Scientist: The target is TreP, with this sequence: MKFIKTIENLLTKAEQKGQAILNGRMNLGWGIFSDLQEKYAIEIDGNKLVMRHWGTQTIEIDLGMKEIVSYYGESNSDRDSLNTLVYCLGIAPNFRYLPSKDLFIYEN

The starting minibinder is: MIGYQVDEPRFRYEARITLAAIRKYQRQAARAGGAERARARLNVVRLRIYLARLRRRHERRRRRARAAGLQPDPETGYYPRPQ

Colleague: Each effect is judged from a predicted complex, so structures and outcomes alike are computed, not measured.

Scientist: What does R10K/Y13L/A21L in the binder do?

Colleague: The modelled interface deteriorates. R10 forms salt bridges with the target's E74 and D78, whereas lysine keeps only the E74 bridge. L13 still lies against target M26 and W54 but cannot make tyrosine's hydrogen bond to Q37. These losses may outweigh the packing that L21 adds against target L28. The starting design remains the parent, on which changes are made until a step improves on it.

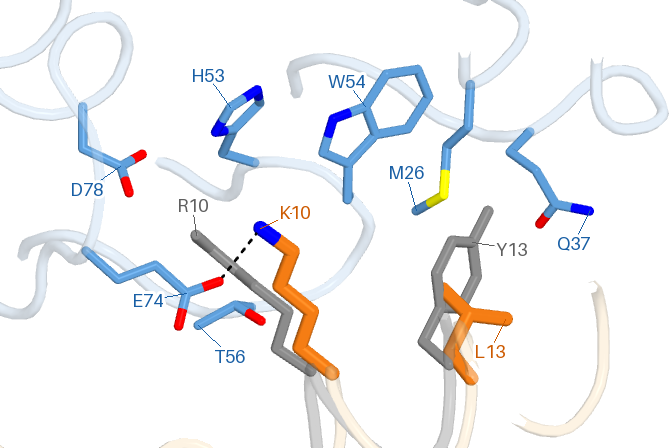
R10K and Y13L near target M26, Q37, W54, E74 and D78, with old side chains gray, new ones orange and target residues blue. Throughout, dashed lines are the polar contacts of just the one model drawn; some don't hold up in repeat predictions, and the text doesn't count them.

Scientist: How about D7L/N43I/R81Q?

Colleague: This step is predicted to impair binding. D7 packs and hydrogen-bonds with target T56 and Y72, while leucine only grazes Y72. Position 81 trades a hydrogen bond to the target backbone at F104 for one at G73, and I43 keeps the contact with target I32. The loosened hold at position 7 is one plausible cause.

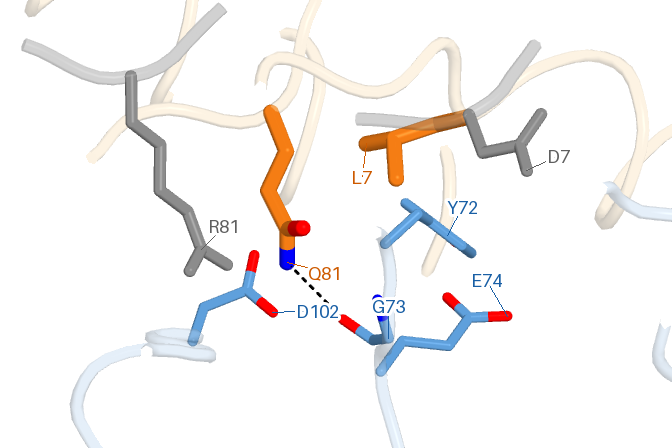
R81Q and D7L near target Y72 and G73, with the old binder laid onto the new pose.

Scientist: And M1I/I2L/E14M?

Colleague: Predicted binding is about the same, so the parent stays. I1 covers target I68, Y71 and Y106 as methionine does, while position 2 loses its backbone hydrogen bond to Y71. M14 still meets target M26 and removes a negative charge near target E74. The loss and the relief may cancel, or both may matter little.

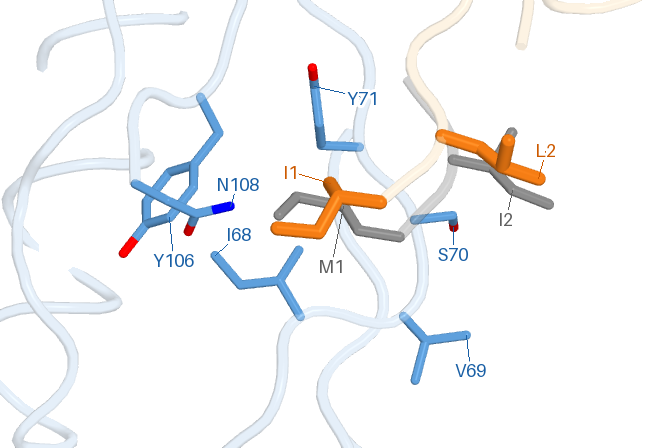
M1I and I2L beside target I68, Y71 and Y106.

Scientist: What happens with R10Y/R61M/R81K?

Colleague: It is expected to reduce affinity greatly. R10's salt bridges to target E74 and D78 disappear, as do R61's to E74 and D102, and K81 lacks the hydrogen bond to the target's F104 backbone. Y10 rests against target W54 and E74, but neutral packing probably cannot replace two positive charges facing an acidic patch.

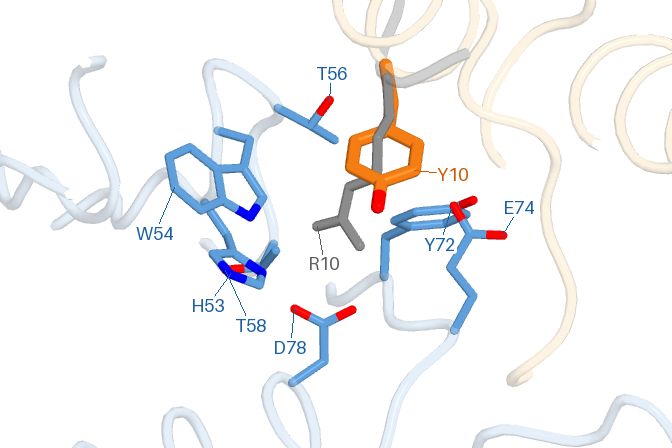
R10Y among target W54, T56, E74 and D78.

Scientist: Where does Y13L/N43P/Y50F lead?

Colleague: The modelled interface deteriorates sharply. L13 keeps target W54 but loses M26 and the hydrogen bond to Q37. P43 hardly reaches target I32, which asparagine sits against, while F50 preserves the contact with target L28. Proline lacks a backbone NH and may also disturb the binder's second helix, though its share of the damage cannot be separated from leucine's.

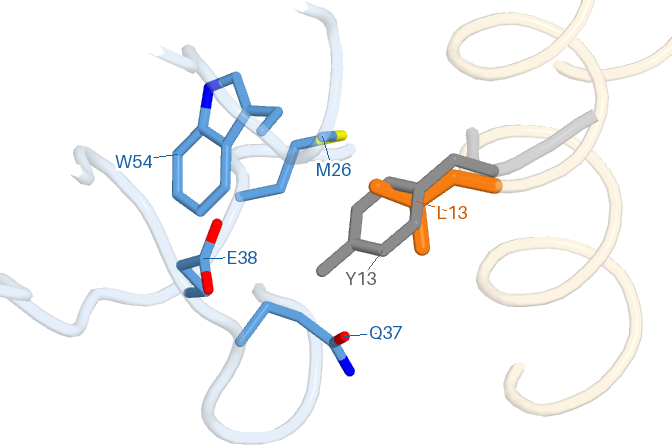
Y13L beside target M26, Q37 and W54.

Scientist: What about N43D/R61Q/Y78L?

Colleague: That is predicted to impair binding. D43 still meets target I32, but neutral Q61 gives up the salt bridges to target E74 and D102. Y78 packs against target Q57 and hydrogen-bonds to its backbone, whereas leucine finds no lasting partner. Binder D7 also loses its bond to target T56, so several losses could contribute.

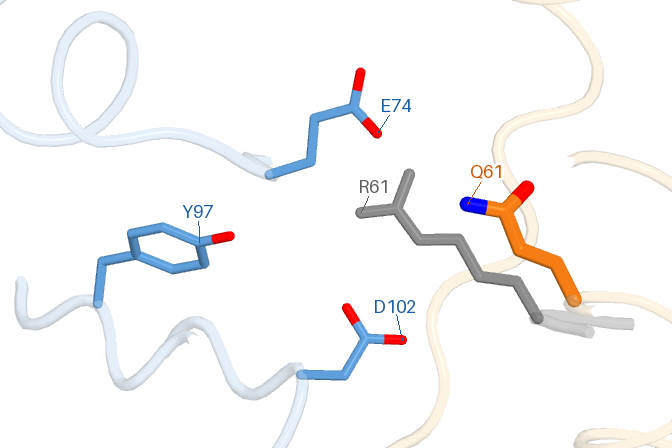
R61Q near target E74, Y97 and D102.

Scientist: How does I2M/R10Y/A21Q fare?

Colleague: It is expected to reduce affinity. Y10 packs broadly and hydrogen-bonds to target H53 and D78, and Q21 bonds to the backbone of target D35. Against that, R10's salt bridges go, along with the hydrogen bonds from binder positions 2 and 7 to target Y71 and T56. This suggests that even a well-surrounded tyrosine is a poor substitute for the charge at position 10.

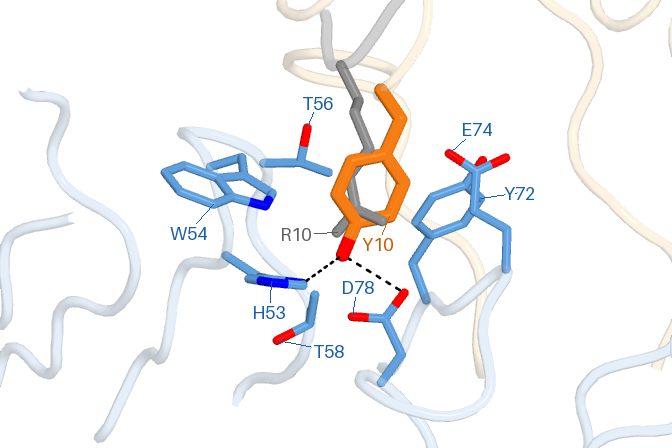
R10Y with target H53, W54, Y72, E74 and D78.

Scientist: What comes of G3L/D7F/A21I?

Colleague: The modelled interface holds level, and the parent is kept. L3 adds packing against target Y71, and I21 against target L28 and S34. F7 lies on target T56, Q57 and Y72 without aspartate's hydrogen bonds. The added nonpolar contact may simply offset the lost polar bonds.

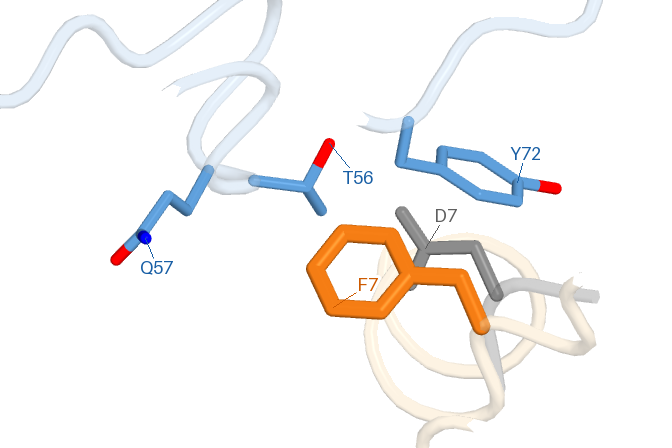
D7F beside target T56, Q57 and Y72.

Scientist: And if the changes are M1Q/Y4I/D7N?

Colleague: Expected affinity is essentially unchanged, so none is carried forward. Q1 lets go of target I68, Y71 and Y106. Position 4 exchanges its backbone hydrogen bond with target Y71 for packing on Y72, and N7 retains only its packing on that same ring. The binder's opening loop seems able to give up some contacts at little cost.

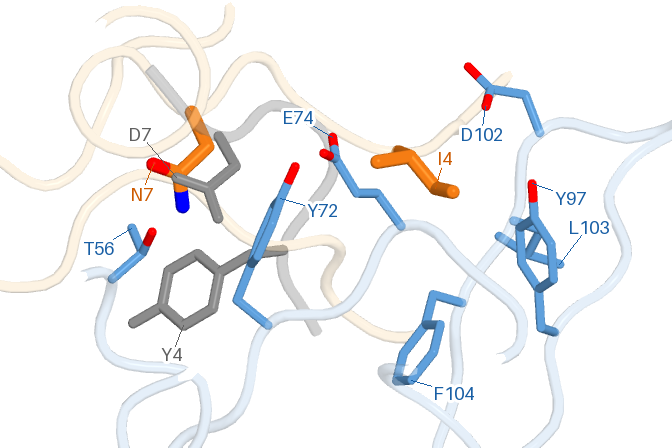
Y4I and D7N near target T56 and Y72, with the old binder superimposed on the new pose.

Scientist: What does M1Q/D7E/R57M do?

Colleague: The modelled interface deteriorates. None of the new residues holds a stable contact, so M1's packing, D7's bonds to target T56 and Y72, and R57's light touch on target E74 all go. Since M1Q is tolerated in the previous step, suspicion falls on the longer acid at position 7 or the lost positive charge at 57.

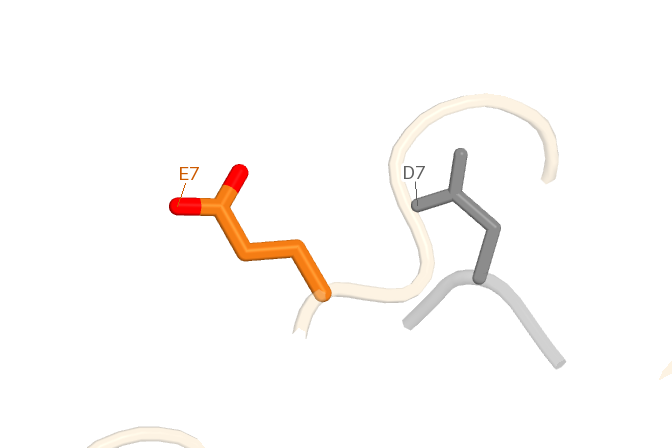
D7E, with the old binder laid onto the new pose and no target residue close enough to draw.

Scientist: How about P9M/A21S/R61Q?

Colleague: It is predicted to impair binding. Positions 9 and 21 only skim the target, before and after. Q61 hydrogen-bonds to target E74, in place of arginine's salt bridges to both E74 and D102, and binder D7 loses its bond to target T56. As with the other replacements of R61, the missing charge is a likely cause.

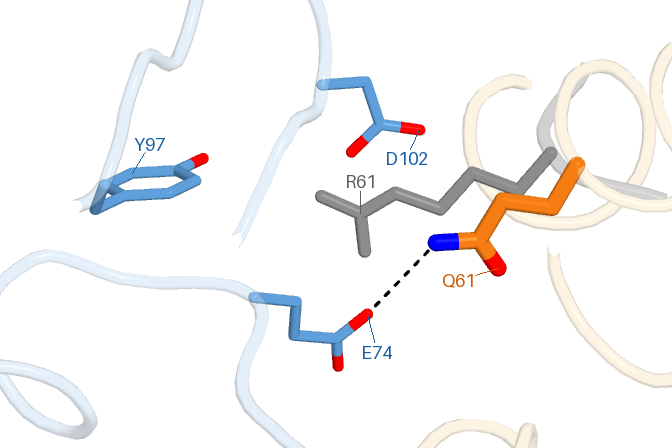
R61Q with target E74, Y97 and D102.

Scientist: What is the effect of I2G/I17Q/A21R?

Colleague: Expected affinity falls steeply. G2 loses the backbone hydrogen bond to target Y71, and polar Q17 gives up isoleucine's packing against target Q37. R21 gains a salt bridge to target D35 and a hydrogen bond to the F33 backbone, yet these do not rescue the design. Position 17 may need a nonpolar side chain, and glycine may loosen the opening loop.

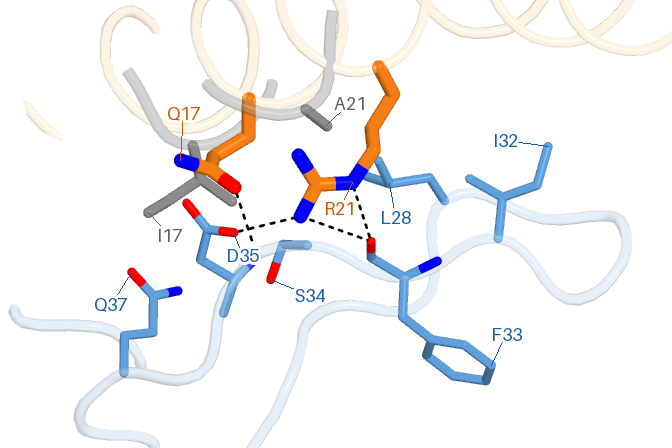
A21R and I17Q near target L28, F33, S34, D35 and Q37.

Scientist: And I2L/T18W/A21T?

Colleague: The modelled interface deteriorates badly. L2 keeps the backbone bond to target Y71 here, and W18 and T21 both settle against target L28, which the old residues scarcely reach. Elsewhere, binder D7 loses its bond to target T56, and binder I49 its packing on target W30. The contacts do not readily explain so large a drop.

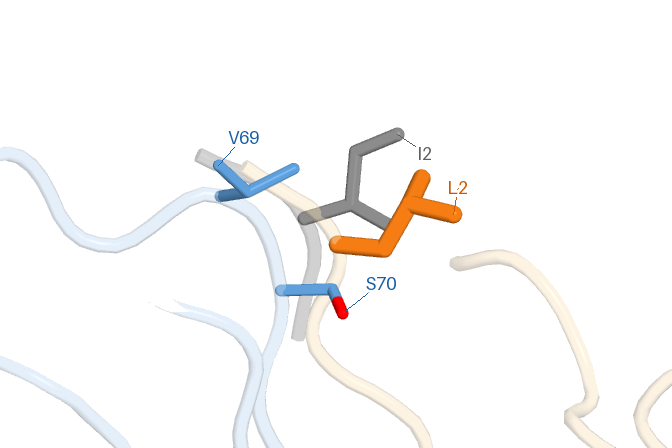
I2L beside target V69 and S70.

Scientist: What happens with I2K/Y4H/R64K?

Colleague: This is expected to reduce affinity. Positions 2 and 4 both lose their backbone hydrogen bonds to target Y71, leaving only glancing contacts. K64 keeps the salt bridge to target D102, although binder R61 no longer packs against that residue. Each backbone bond is lost harmlessly in an earlier step, so the cost may lie in losing both without firm new packing.

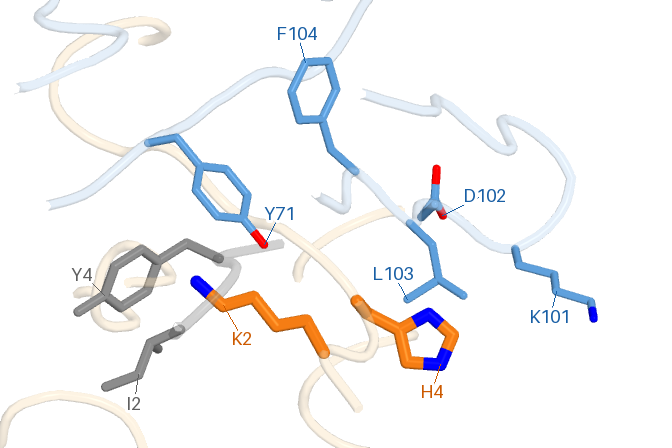
I2K and Y4H near target Y71, D102, L103 and F104, with the old binder superimposed on the new pose.

Scientist: How does Q5P/D7N/Y13F fare?

Colleague: The modelled interface improves, and this becomes the parent. Q5 only brushes target Y72, whereas proline packs against target E74 and D102 and may stiffen the loop. F13 loses the hydrogen bond to target Q37 but packs against it, while retaining M26 and W54, so the ring appears to matter more than the hydroxyl. N7 keeps its packing on target Y72 without aspartate's hydrogen bonds, and binder R64 gains a bond to the target's D102 backbone. No single change can take the credit.

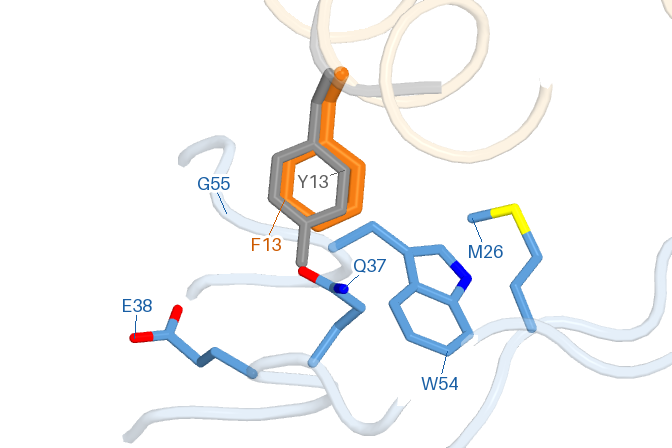
Y13F among target M26, Q37, W54 and G55.

Scientist: On that parent, what does I2T/E14H/I17V do?

Colleague: It is expected to enhance affinity, and all three changes are kept. T2 rests on target L103, which I2 only grazes in the parent. H14 retains target M26 and removes the like charge near E74. V17 keeps target S34 and Q37 and adds M26, while binder R61 gains a hydrogen bond to target Y97. Charge relief may help, but the step containing E14M offers it too without a gain, so the new packing may also matter.

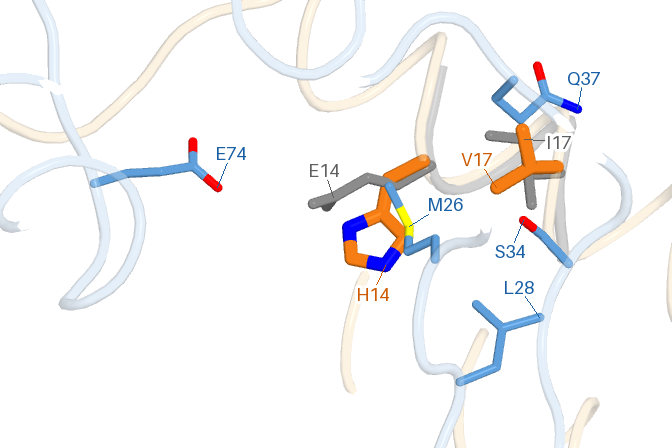
I17V and E14H near target M26, S34, Q37 and E74.

Scientist: Which design is best overall?

Colleague: The predictions favor the one carrying I2T/Q5P/D7N/Y13F/E14H/I17V: MTGYPVNEPRFRFHARVTLAAIRKYQRQAARAGGAERARARLNVVRLRIYLARLRRRHERRRRRARAAGLQPDPETGYYPRPQ

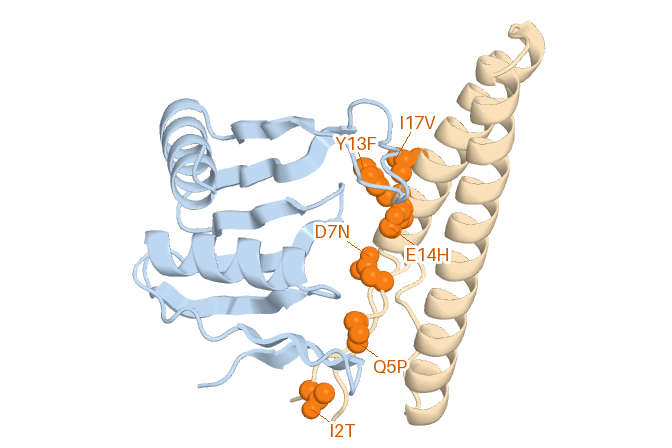
The whole final complex, with the target pale blue, the binder pale orange and side chains that differ from the start as orange spheres.

Scientist: So what does TreP want from a binder?

Colleague: The changes come in groups, so each preference is an inference. Most consistently, the predictions favor arginines at binder positions 10 and 61, facing the target's acidic E74, D78 and D102, with support from binder R57 and R64. Against target M26, Q37 and W54, they favor an aromatic ring at 13, a nonacidic residue at 14 and a branched nonpolar one at 17. The binder's second helix covers target L28, W30 and I32 through N43, R46, L47, I49 and Y50. The opening loop is more adaptable, with T2, P5 and N7 in the preferred combination.

The predictions argue against replacing R10 or R61, and against leucine at 13, glutamine at 17, proline at 43, or a residue at 7 that lets go of target Y72. No step that enlarges A21 improves the modelled interface, so keeping the charge pairs and central packing looks more useful than adding contacts there.